# A nanobody against a cupin domain protein

The target was an (S)-ureidoglycine aminohydrolase cupin domain-containing protein from Actinomycetota.

Target sequence: MSHPPVVASTWQSLFDRLEDWGLKPGADSGTPMTRGCVLKTWQNVETGLWECTPGGWTVEDRPDEESVIILAGRARVTDADGTVNVISEGSTVVFPRGWYGRWDVEETIVKYYVSIR

Starting nanobody, numbered sequentially along the chain: EVQLVESGGGLVQAGESLRLSCAASGSIFSAAYAGWYRQPPGKQREGVAAIDEKYYTGYAESVKGRFAISKANAKNTVYLQMNSLRPEDTAVYYCKVRLGDTSYWGQGTQVTVSS

Folding the sequences together gives this model.
Amino acid sequence: MSHPPVVASTWQSLFDRLEDWGLKPGADSGTPMTRGCVLKTWQNVETGLWECTPGGWTVEDRPDEESVIILAGRARVTDADGTVNVISEGSTVVFPRGWYGRWDVEETIVKYYVSIR
Amino acid sequence: EVQLVESGGGLVQAGESLRLSCAASGSIFSAAYAGWYRQPPGKQREGVAAIDEKYYTGYAESVKGRFAISKANAKNTVYLQMNSLRPEDTAVYYCKVRLGDTSYWGQGTQVTVSS
Repeated sequence: MSHPPVVASTWQSLFDRLEDWGLKPGADSGTPMTRGCVLKTWQNVETGLWECTPGGWTVEDRPDEESVIILAGRARVTDADGTVNVISEGSTVVFPRGWYGRWDVEETIVKYYVSIR
Repeated sequence: EVQLVESGGGLVQAGESLRLSCAASGSIFSAAYAGWYRQPPGKQREGVAAIDEKYYTGYAESVKGRFAISKANAKNTVYLQMNSLRPEDTAVYYCKVRLGDTSYWGQGTQVTVSS
């Protein structure tokens, strides 16, 4: 028996599947709220959608490699050396394992992600 | 499978304190999210407080400075200390824990704050 692909004709069609993943712990700016939808997991890999409302937090020693495309919204991602990258619809970002930095969400972000631990 | 049981709710007067407990039937050590939600009468359920596996916390604006979330992994328990309670805090309070891609909810405990 073959395993069919997971298919969404548009990413917006997944909004009904977004589940409340709660307040973002560790936020030091605003009160970011998250929702998420895991599309597939296997071994040490997870892929899905993540939504986060405006707010900011520090990332310390990121535990996974994460490949991201931003589907909507806008944020600033600041590296440990102070370099700021503005990300928005269409931006592609790879966060390496062990990364130190911060997120500042300015308009509600929706991202498609692949996380590898 | 994890079961969550809330306790500590009740009727109190404005300005008083309550401490809610959420006992888990299994380990919550690696939970990416443990937290409290509440559902006020006639309103949608809303997030109140959260704590992650690294003990970072987050709070709804309406409760910042009054409520404090904590957890004791050795007891598989999440707590919500609620100080300076107001009538607007009246709600059923629910514990939620997310382990991997699965969320577990308690049955809720009623908190009623009279003026």

All structures, and the effects of all sequence changes, were inferred from computer predictions rather than measured.

## CDR2 and CDR3 at the target surface

The mutant with I to M at position 51 and R to F at position 98 was predicted to be far less able to bind the target. In the starting design, I51 in CDR2 only grazed target P25, while R98 in CDR3 rested against target W21. The mutant had no reliable placement on the target. Arginine can lay its flat, charged tip against a tryptophan ring, and phenylalanine may have been a poor substitute, though either replacement could have been responsible.

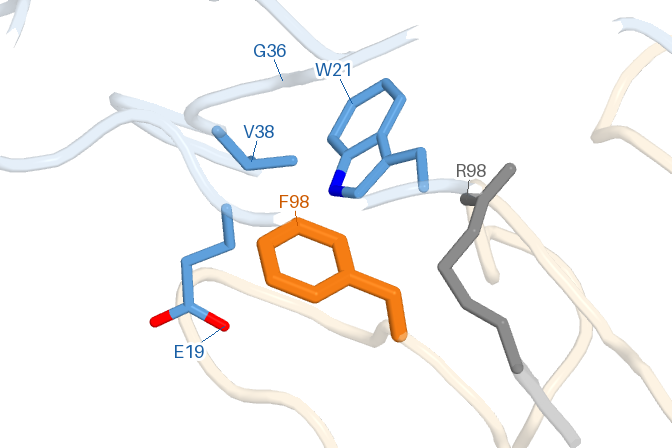
R to F at position 98 near target E19, W21, G36 and V38, with the old side chain gray, the new one orange and target residues blue. Here and below, any dashes link polar atoms that lie close in one sampled model; the text follows the consensus of the predictions, so the two can differ.

With D to S at position 52 and K to H at position 54, the binder was expected to bind much worse. D52 had lain against target P25, and K54 had hydrogen-bonded to the backbone of target E60. No dependable complex emerged. Both new side chains were shorter and may have fallen short of those partners.

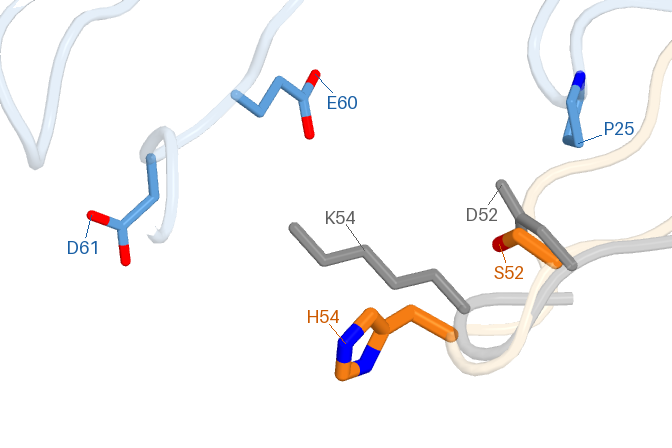
D to S at position 52 and K to H at position 54, with target P25, E60 and D61.

Combining T to D at position 57 with R to H at position 98 gave a probable large impairment. T57 had formed a backbone-to-backbone hydrogen bond with target G26, and the mutant could not be placed with confidence. Such a bond needs no particular side chain, but aspartate might have disturbed the local shape, or histidine might have covered target W21 less well than arginine. The starting design remained the current lead.

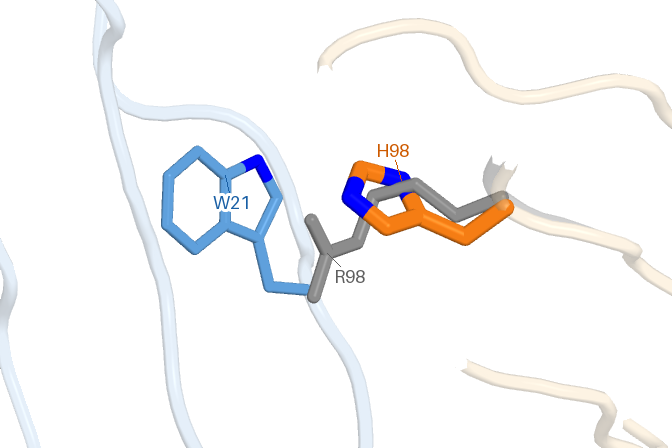
R to H at position 98 beside target W21, with the mutant laid onto the earlier design's pose.

## CDR1, CDR2 and the target stretch from W21 to G26

Modelled next were Y to W at position 33 and G to A at position 58, which appeared to enhance binding. Y33 in CDR1 had rested on target W21 and G22. W33 kept those contacts, reached target P25, and hydrogen-bonded to the backbone of target W21 and L23. Meanwhile, A58 settled against target L23, where glycine had only skimmed the stretch from L23 to G26. A broader ring and an added methyl group plausibly filled the interface better, though their contributions could not be separated. This mutant became the current lead.

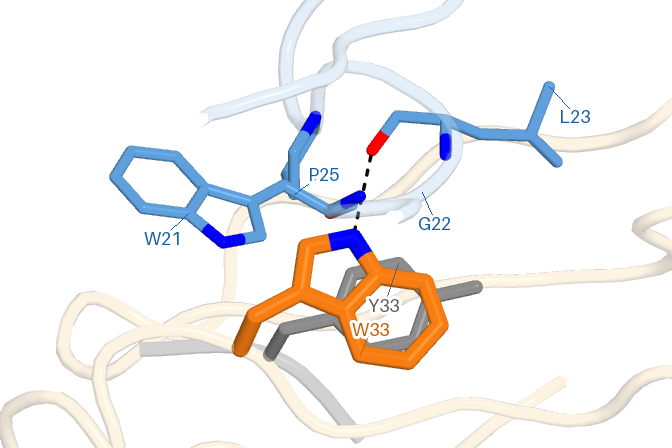
Y to W at position 33, with target W21, G22, L23 and P25.

Two replacements in CDR2, Y to F at position 56 and A to V at position 58, greatly weakened predicted binding. Y56 had lain across target P25 and G26 and hydrogen-bonded to target E60. Phenylalanine lacks the hydroxyl suited to that bond, while branched valine may have crowded target L23. The mutant had no convincing binding position.

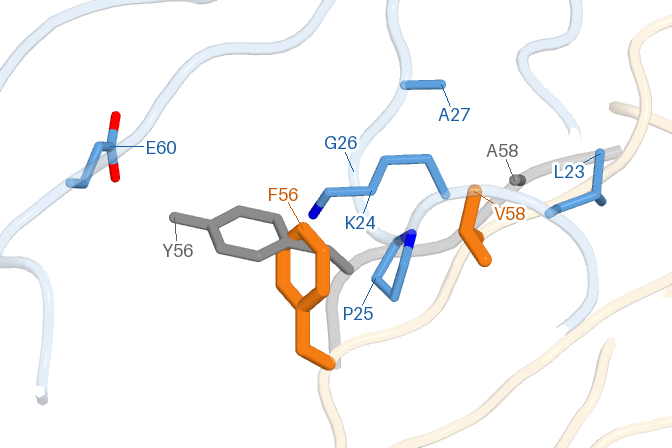
Y to F at position 56 and A to V at position 58, with target L23, K24, P25, G26, A27 and E60.

## Across the binding loops

The mutant with K to Y at position 54 and G to S at position 100 was thought to be better able to bind the target. Y54 gave up lysine's hydrogen bond to the backbone of target E60, instead resting on target P63 and hydrogen-bonding to target R117. Binder E53 also gained a salt bridge to R117. S100 lightly brushed target T41 and E46, where glycine had made no lasting contact.

Tyrosine offers a ring for proline to lie against, and removing lysine's positive charge may have eased the approach of R117. That was an inference, since neither replacement was tried alone. Both were carried into the current lead.

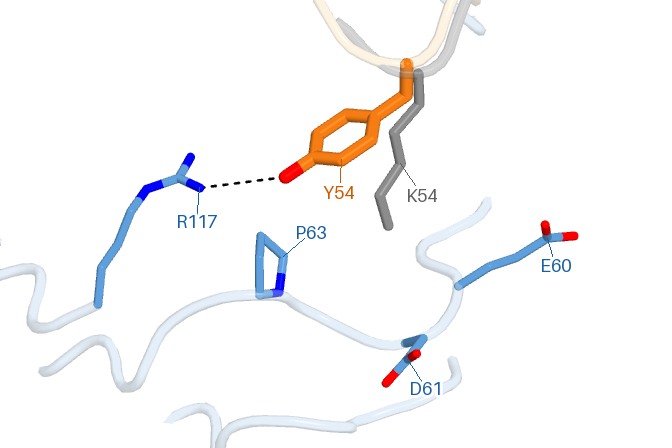
K to Y at position 54, with target E60, D61, P63 and R117.

Given W to L at position 33 and I to F at position 51, the binder was judged likely to bind far worse. No reliable complex was found. Leucine has neither tryptophan's broad face for target W21, G22 and P25 nor a side-chain hydrogen-bond donor. I51 had scarcely touched target P25, so any harm from phenylalanine may have come through the nanobody's own packing.

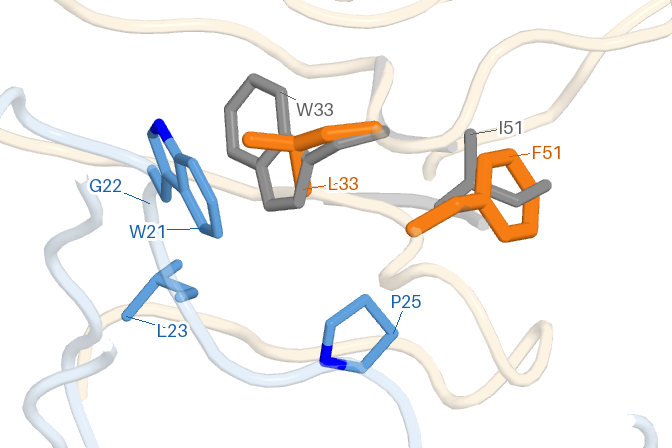
W to L at position 33 and I to F at position 51, laid onto the earlier design's pose, with target W21, G22, L23 and P25.

Pairing F to A at position 29 with Y to G at position 55 was a probable wash. Neither position held a lasting target contact before or after, which likely explained why two large rings could be removed with so little effect. The current lead stayed unchanged.

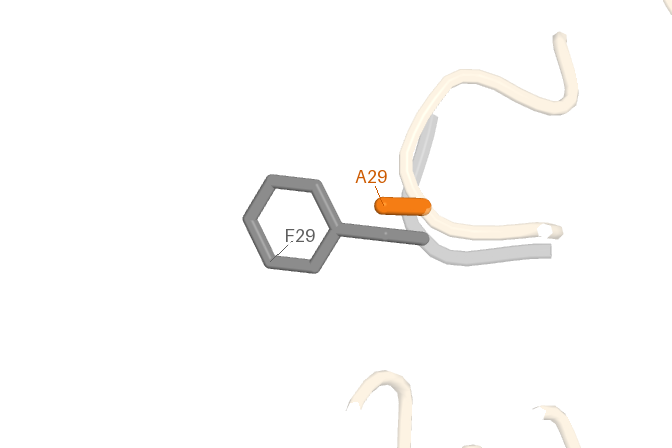
F to A at position 29, with no target residue close enough to be drawn.

Another model combined I to F at position 51 with R to Y at position 98, and binding appeared severely impaired. The arginine that had rested on target W21 was gone, and the mutant's placement was uncertain. Phenylalanine, histidine and tyrosine at 98 had now all accompanied large losses, suggesting that a ring could not stand in for arginine's reach and charge. Each had a partner replacement, however, and F51 had already appeared in another impaired mutant.

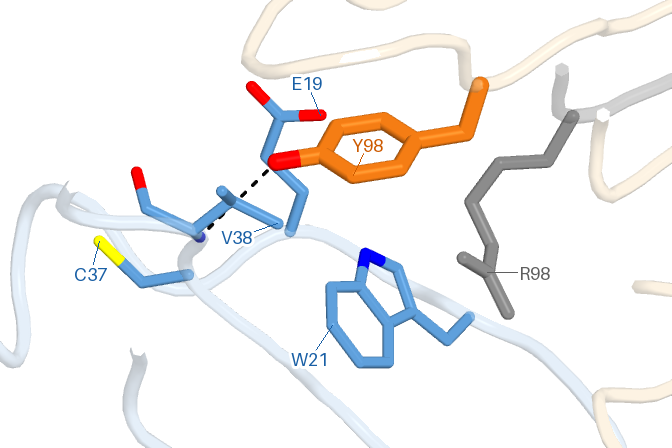
R to Y at position 98, with target E19, W21, C37 and V38.

Changing W to M at position 33 and A to W at position 58 sharply weakened binding in the prediction. No trustworthy arrangement remained. Methionine, like leucine, could not reproduce the ring that had covered target W21, G22 and P25. Tryptophan at 58 was probably also too large for the space alanine had occupied beside target L23.

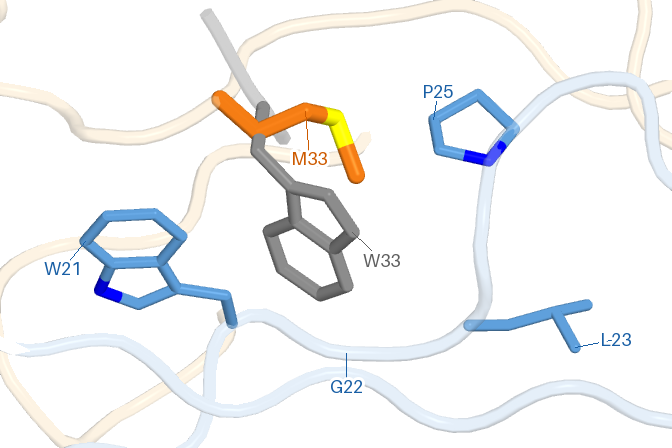
W to M at position 33, with target W21, G22, L23 and P25.

## CDR1 and the flanks of the site

The mutant with F to A at position 29 and A to K at position 32 was predicted to be better able to bind the target. Position 29 made no lasting contact in either form. A32 had made none either, while K32 sat close to target R117, a pairing of positive charges that would ordinarily repel. The contacts therefore did not explain the gain. A29 had appeared earlier in a neutral mutant, but with a different partner, so neither replacement was isolated. Both entered the current lead.

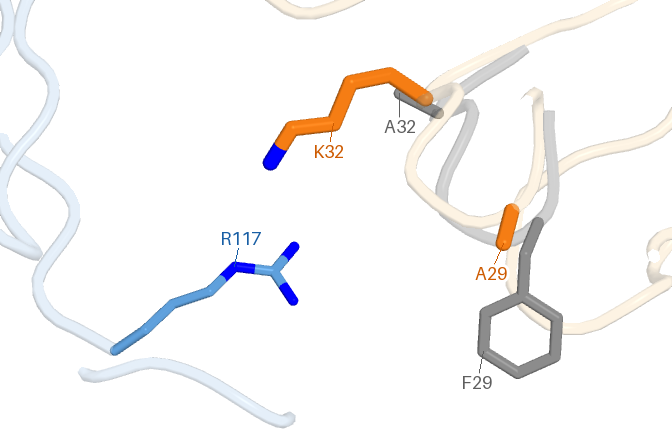
A to K at position 32 and F to A at position 29, with target R117.

With A to V at position 58 and K to I at position 96, the binder was expected to bind far worse. In the current lead, A58 only lightly touched target L23, K24 and P25, and K96 hydrogen-bonded to the backbone of target D20. The mutant could not be positioned reliably. Isoleucine's side chain cannot donate that bond, and valine again may have been too bulky at 58.

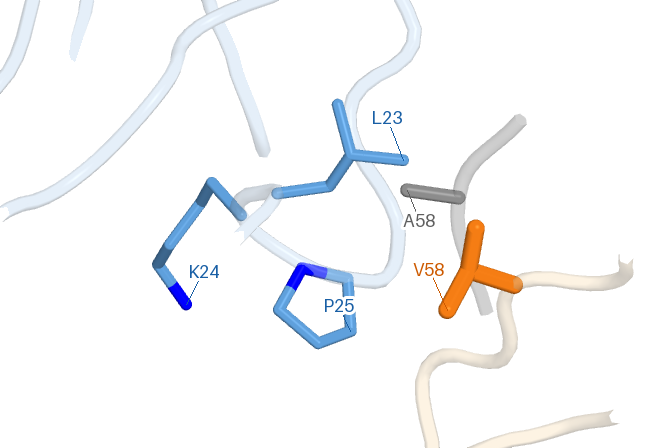
A to V at position 58, with target L23, K24 and P25.

## CDR3 and neighbouring loop positions

Replacing S with G at position 30 and D with A at position 101 probably made no real difference. Binder position 30 had no steady partner on the target either way. A101 rested against target V38 just as D101 had, suggesting that this nonpolar neighbour had little use for aspartate's charge.

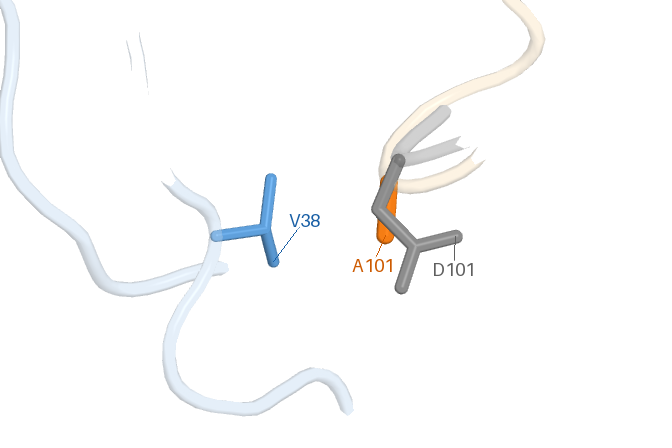
D to A at position 101, with target V38.

The next model carried Y to N at position 55 and T to V at position 102, and binding appeared unaffected. Neither the old nor the new residues engaged the target persistently. Position 55 had now accepted glycine and asparagine, despite lying between Y54 and Y56, which both made contacts.

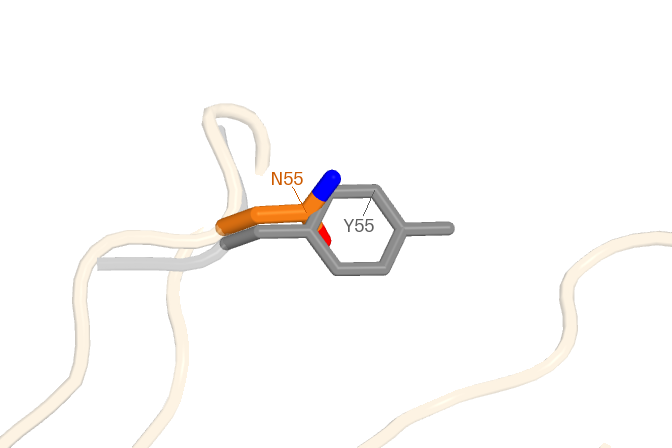
Y to N at position 55, with no target residue close enough to be drawn.

Together, D to A at position 101 and T to V at position 102 left predicted binding essentially as it was. Alanine again preserved the contact with target V38. Valine has nearly the shape of threonine, and neither held on to the target at 102.

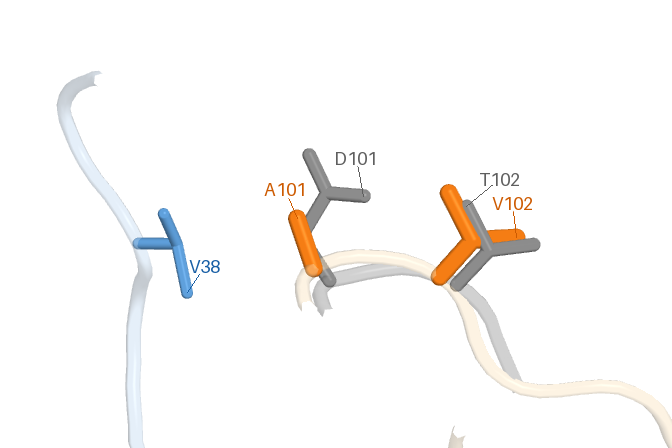
D to A at position 101 and T to V at position 102, with target V38.

The mutant with Y to N at position 55 and D to A at position 101 was thought to be about as able to bind as the current lead. N55 found no stable partner, and A101 still lay against target V38, consistent with their behaviour in other pairings. None of these neutral mutants was carried forward.

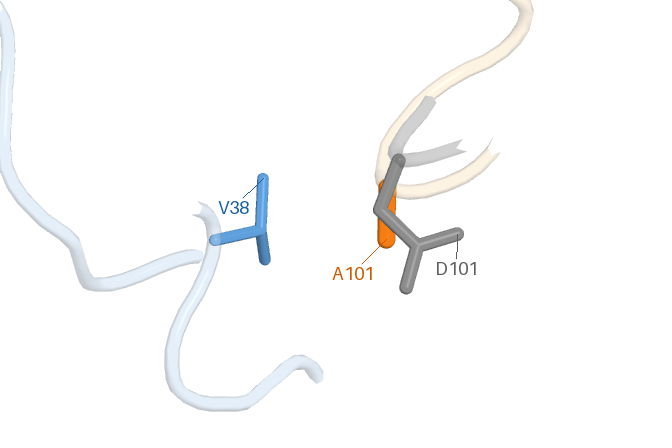
D to A at position 101, with target V38.

## CDR2 and the surrounding loops

Given A to T at position 50 and D to Y at position 52, the binder was judged likely to bind much worse. A50 had sat against target L23 and D52 against target P25, and the mutant yielded no credible complex. Both replacements added bulk where the surfaces already met. Since the smaller serine at 52 had also accompanied a large loss, that position may need aspartate's particular size or charge, although neither mutant changed it alone.

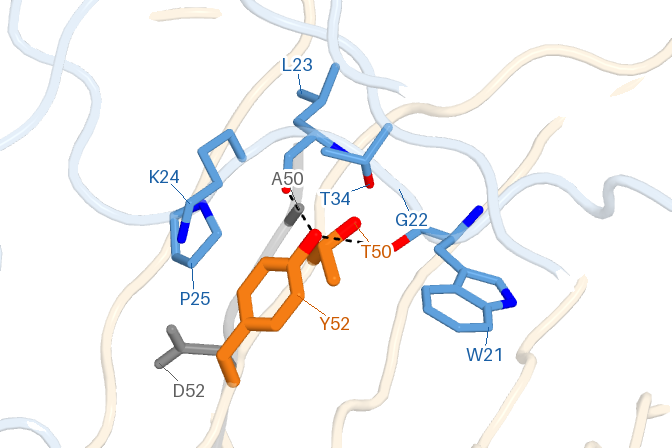
D to Y at position 52 and A to T at position 50, with target W21, G22, L23, K24, P25 and T34.

Combining S to G at position 30 with T to V at position 102 was a probable wash. Neither binder position had a sustained target contact before or after, and the current lead was retained.

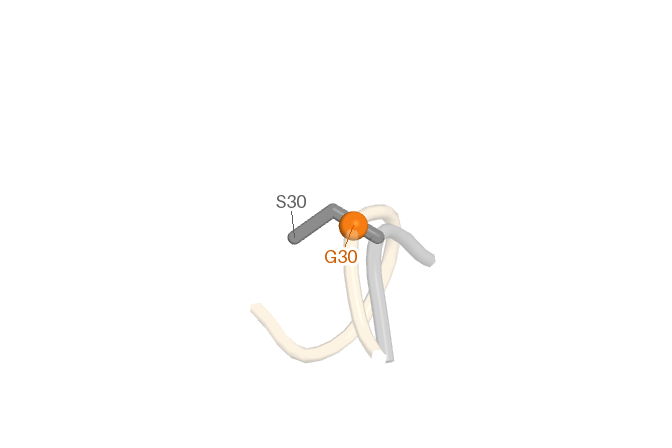
S to G at position 30, with no target residue close enough to be drawn.

## What the target wants from a binder

The best design overall carried A29, K32, W33, Y54, A58 and S100. It was predicted to bind far better than the starting nanobody, with a confidently modelled interface.

Final sequence: EVQLVESGGGLVQAGESLRLSCAASGSIASAKWAGWYRQPPGKQREGVAAIDEYYYTAYAESVKGRFAISKANAKNTVYLQMNSLRPEDTAVYYCKVRLSDTSYWGQGTQVTVSS

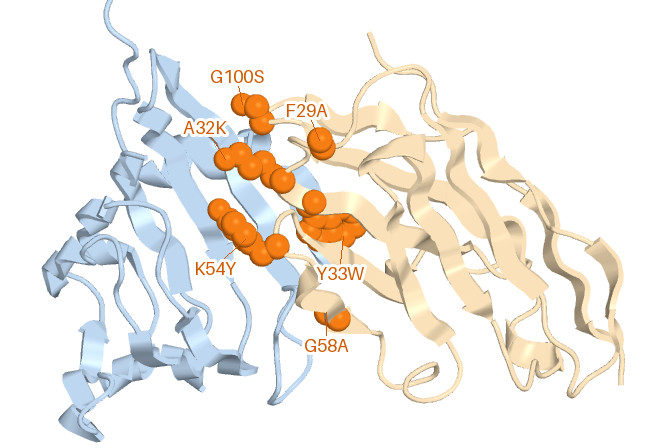
The whole final complex, with the target pale blue, the binder pale orange and side chains that differ from the start as orange spheres.

The predictions favored close coverage of the target stretch from D20 to G26. Binder W33 supplied a broad ring and hydrogen bonds to the target backbone, while R98 lay against target W21. Framework Y37 and CDR3 K96 hydrogen-bonded to target D20, the lysine to its backbone. Small alanines at 50 and 58 suited the space near target L23, D52 rested on target P25, and T57 paired with the backbone of target G26.

Beside this stretch, the predictions favored rings with polar tips: binder Y56 for target P25, G26 and E60, and binder Y54 for target P63 and R117, with binder E53 supplying an opposite charge to R117. Binder positions 29, 30, 55, 101 and 102 tolerated the replacements tried, and K32 gave no clear chemical lesson.

The predictions argued against aliphatic residues at 33, rings at 98, extra bulk at 50 or 58, and replacing I51, D52, T57 or K96. They also disfavored losing the hydroxyl at 56. Because every mutant carried a pair of replacements, each of these cautions remained an inference.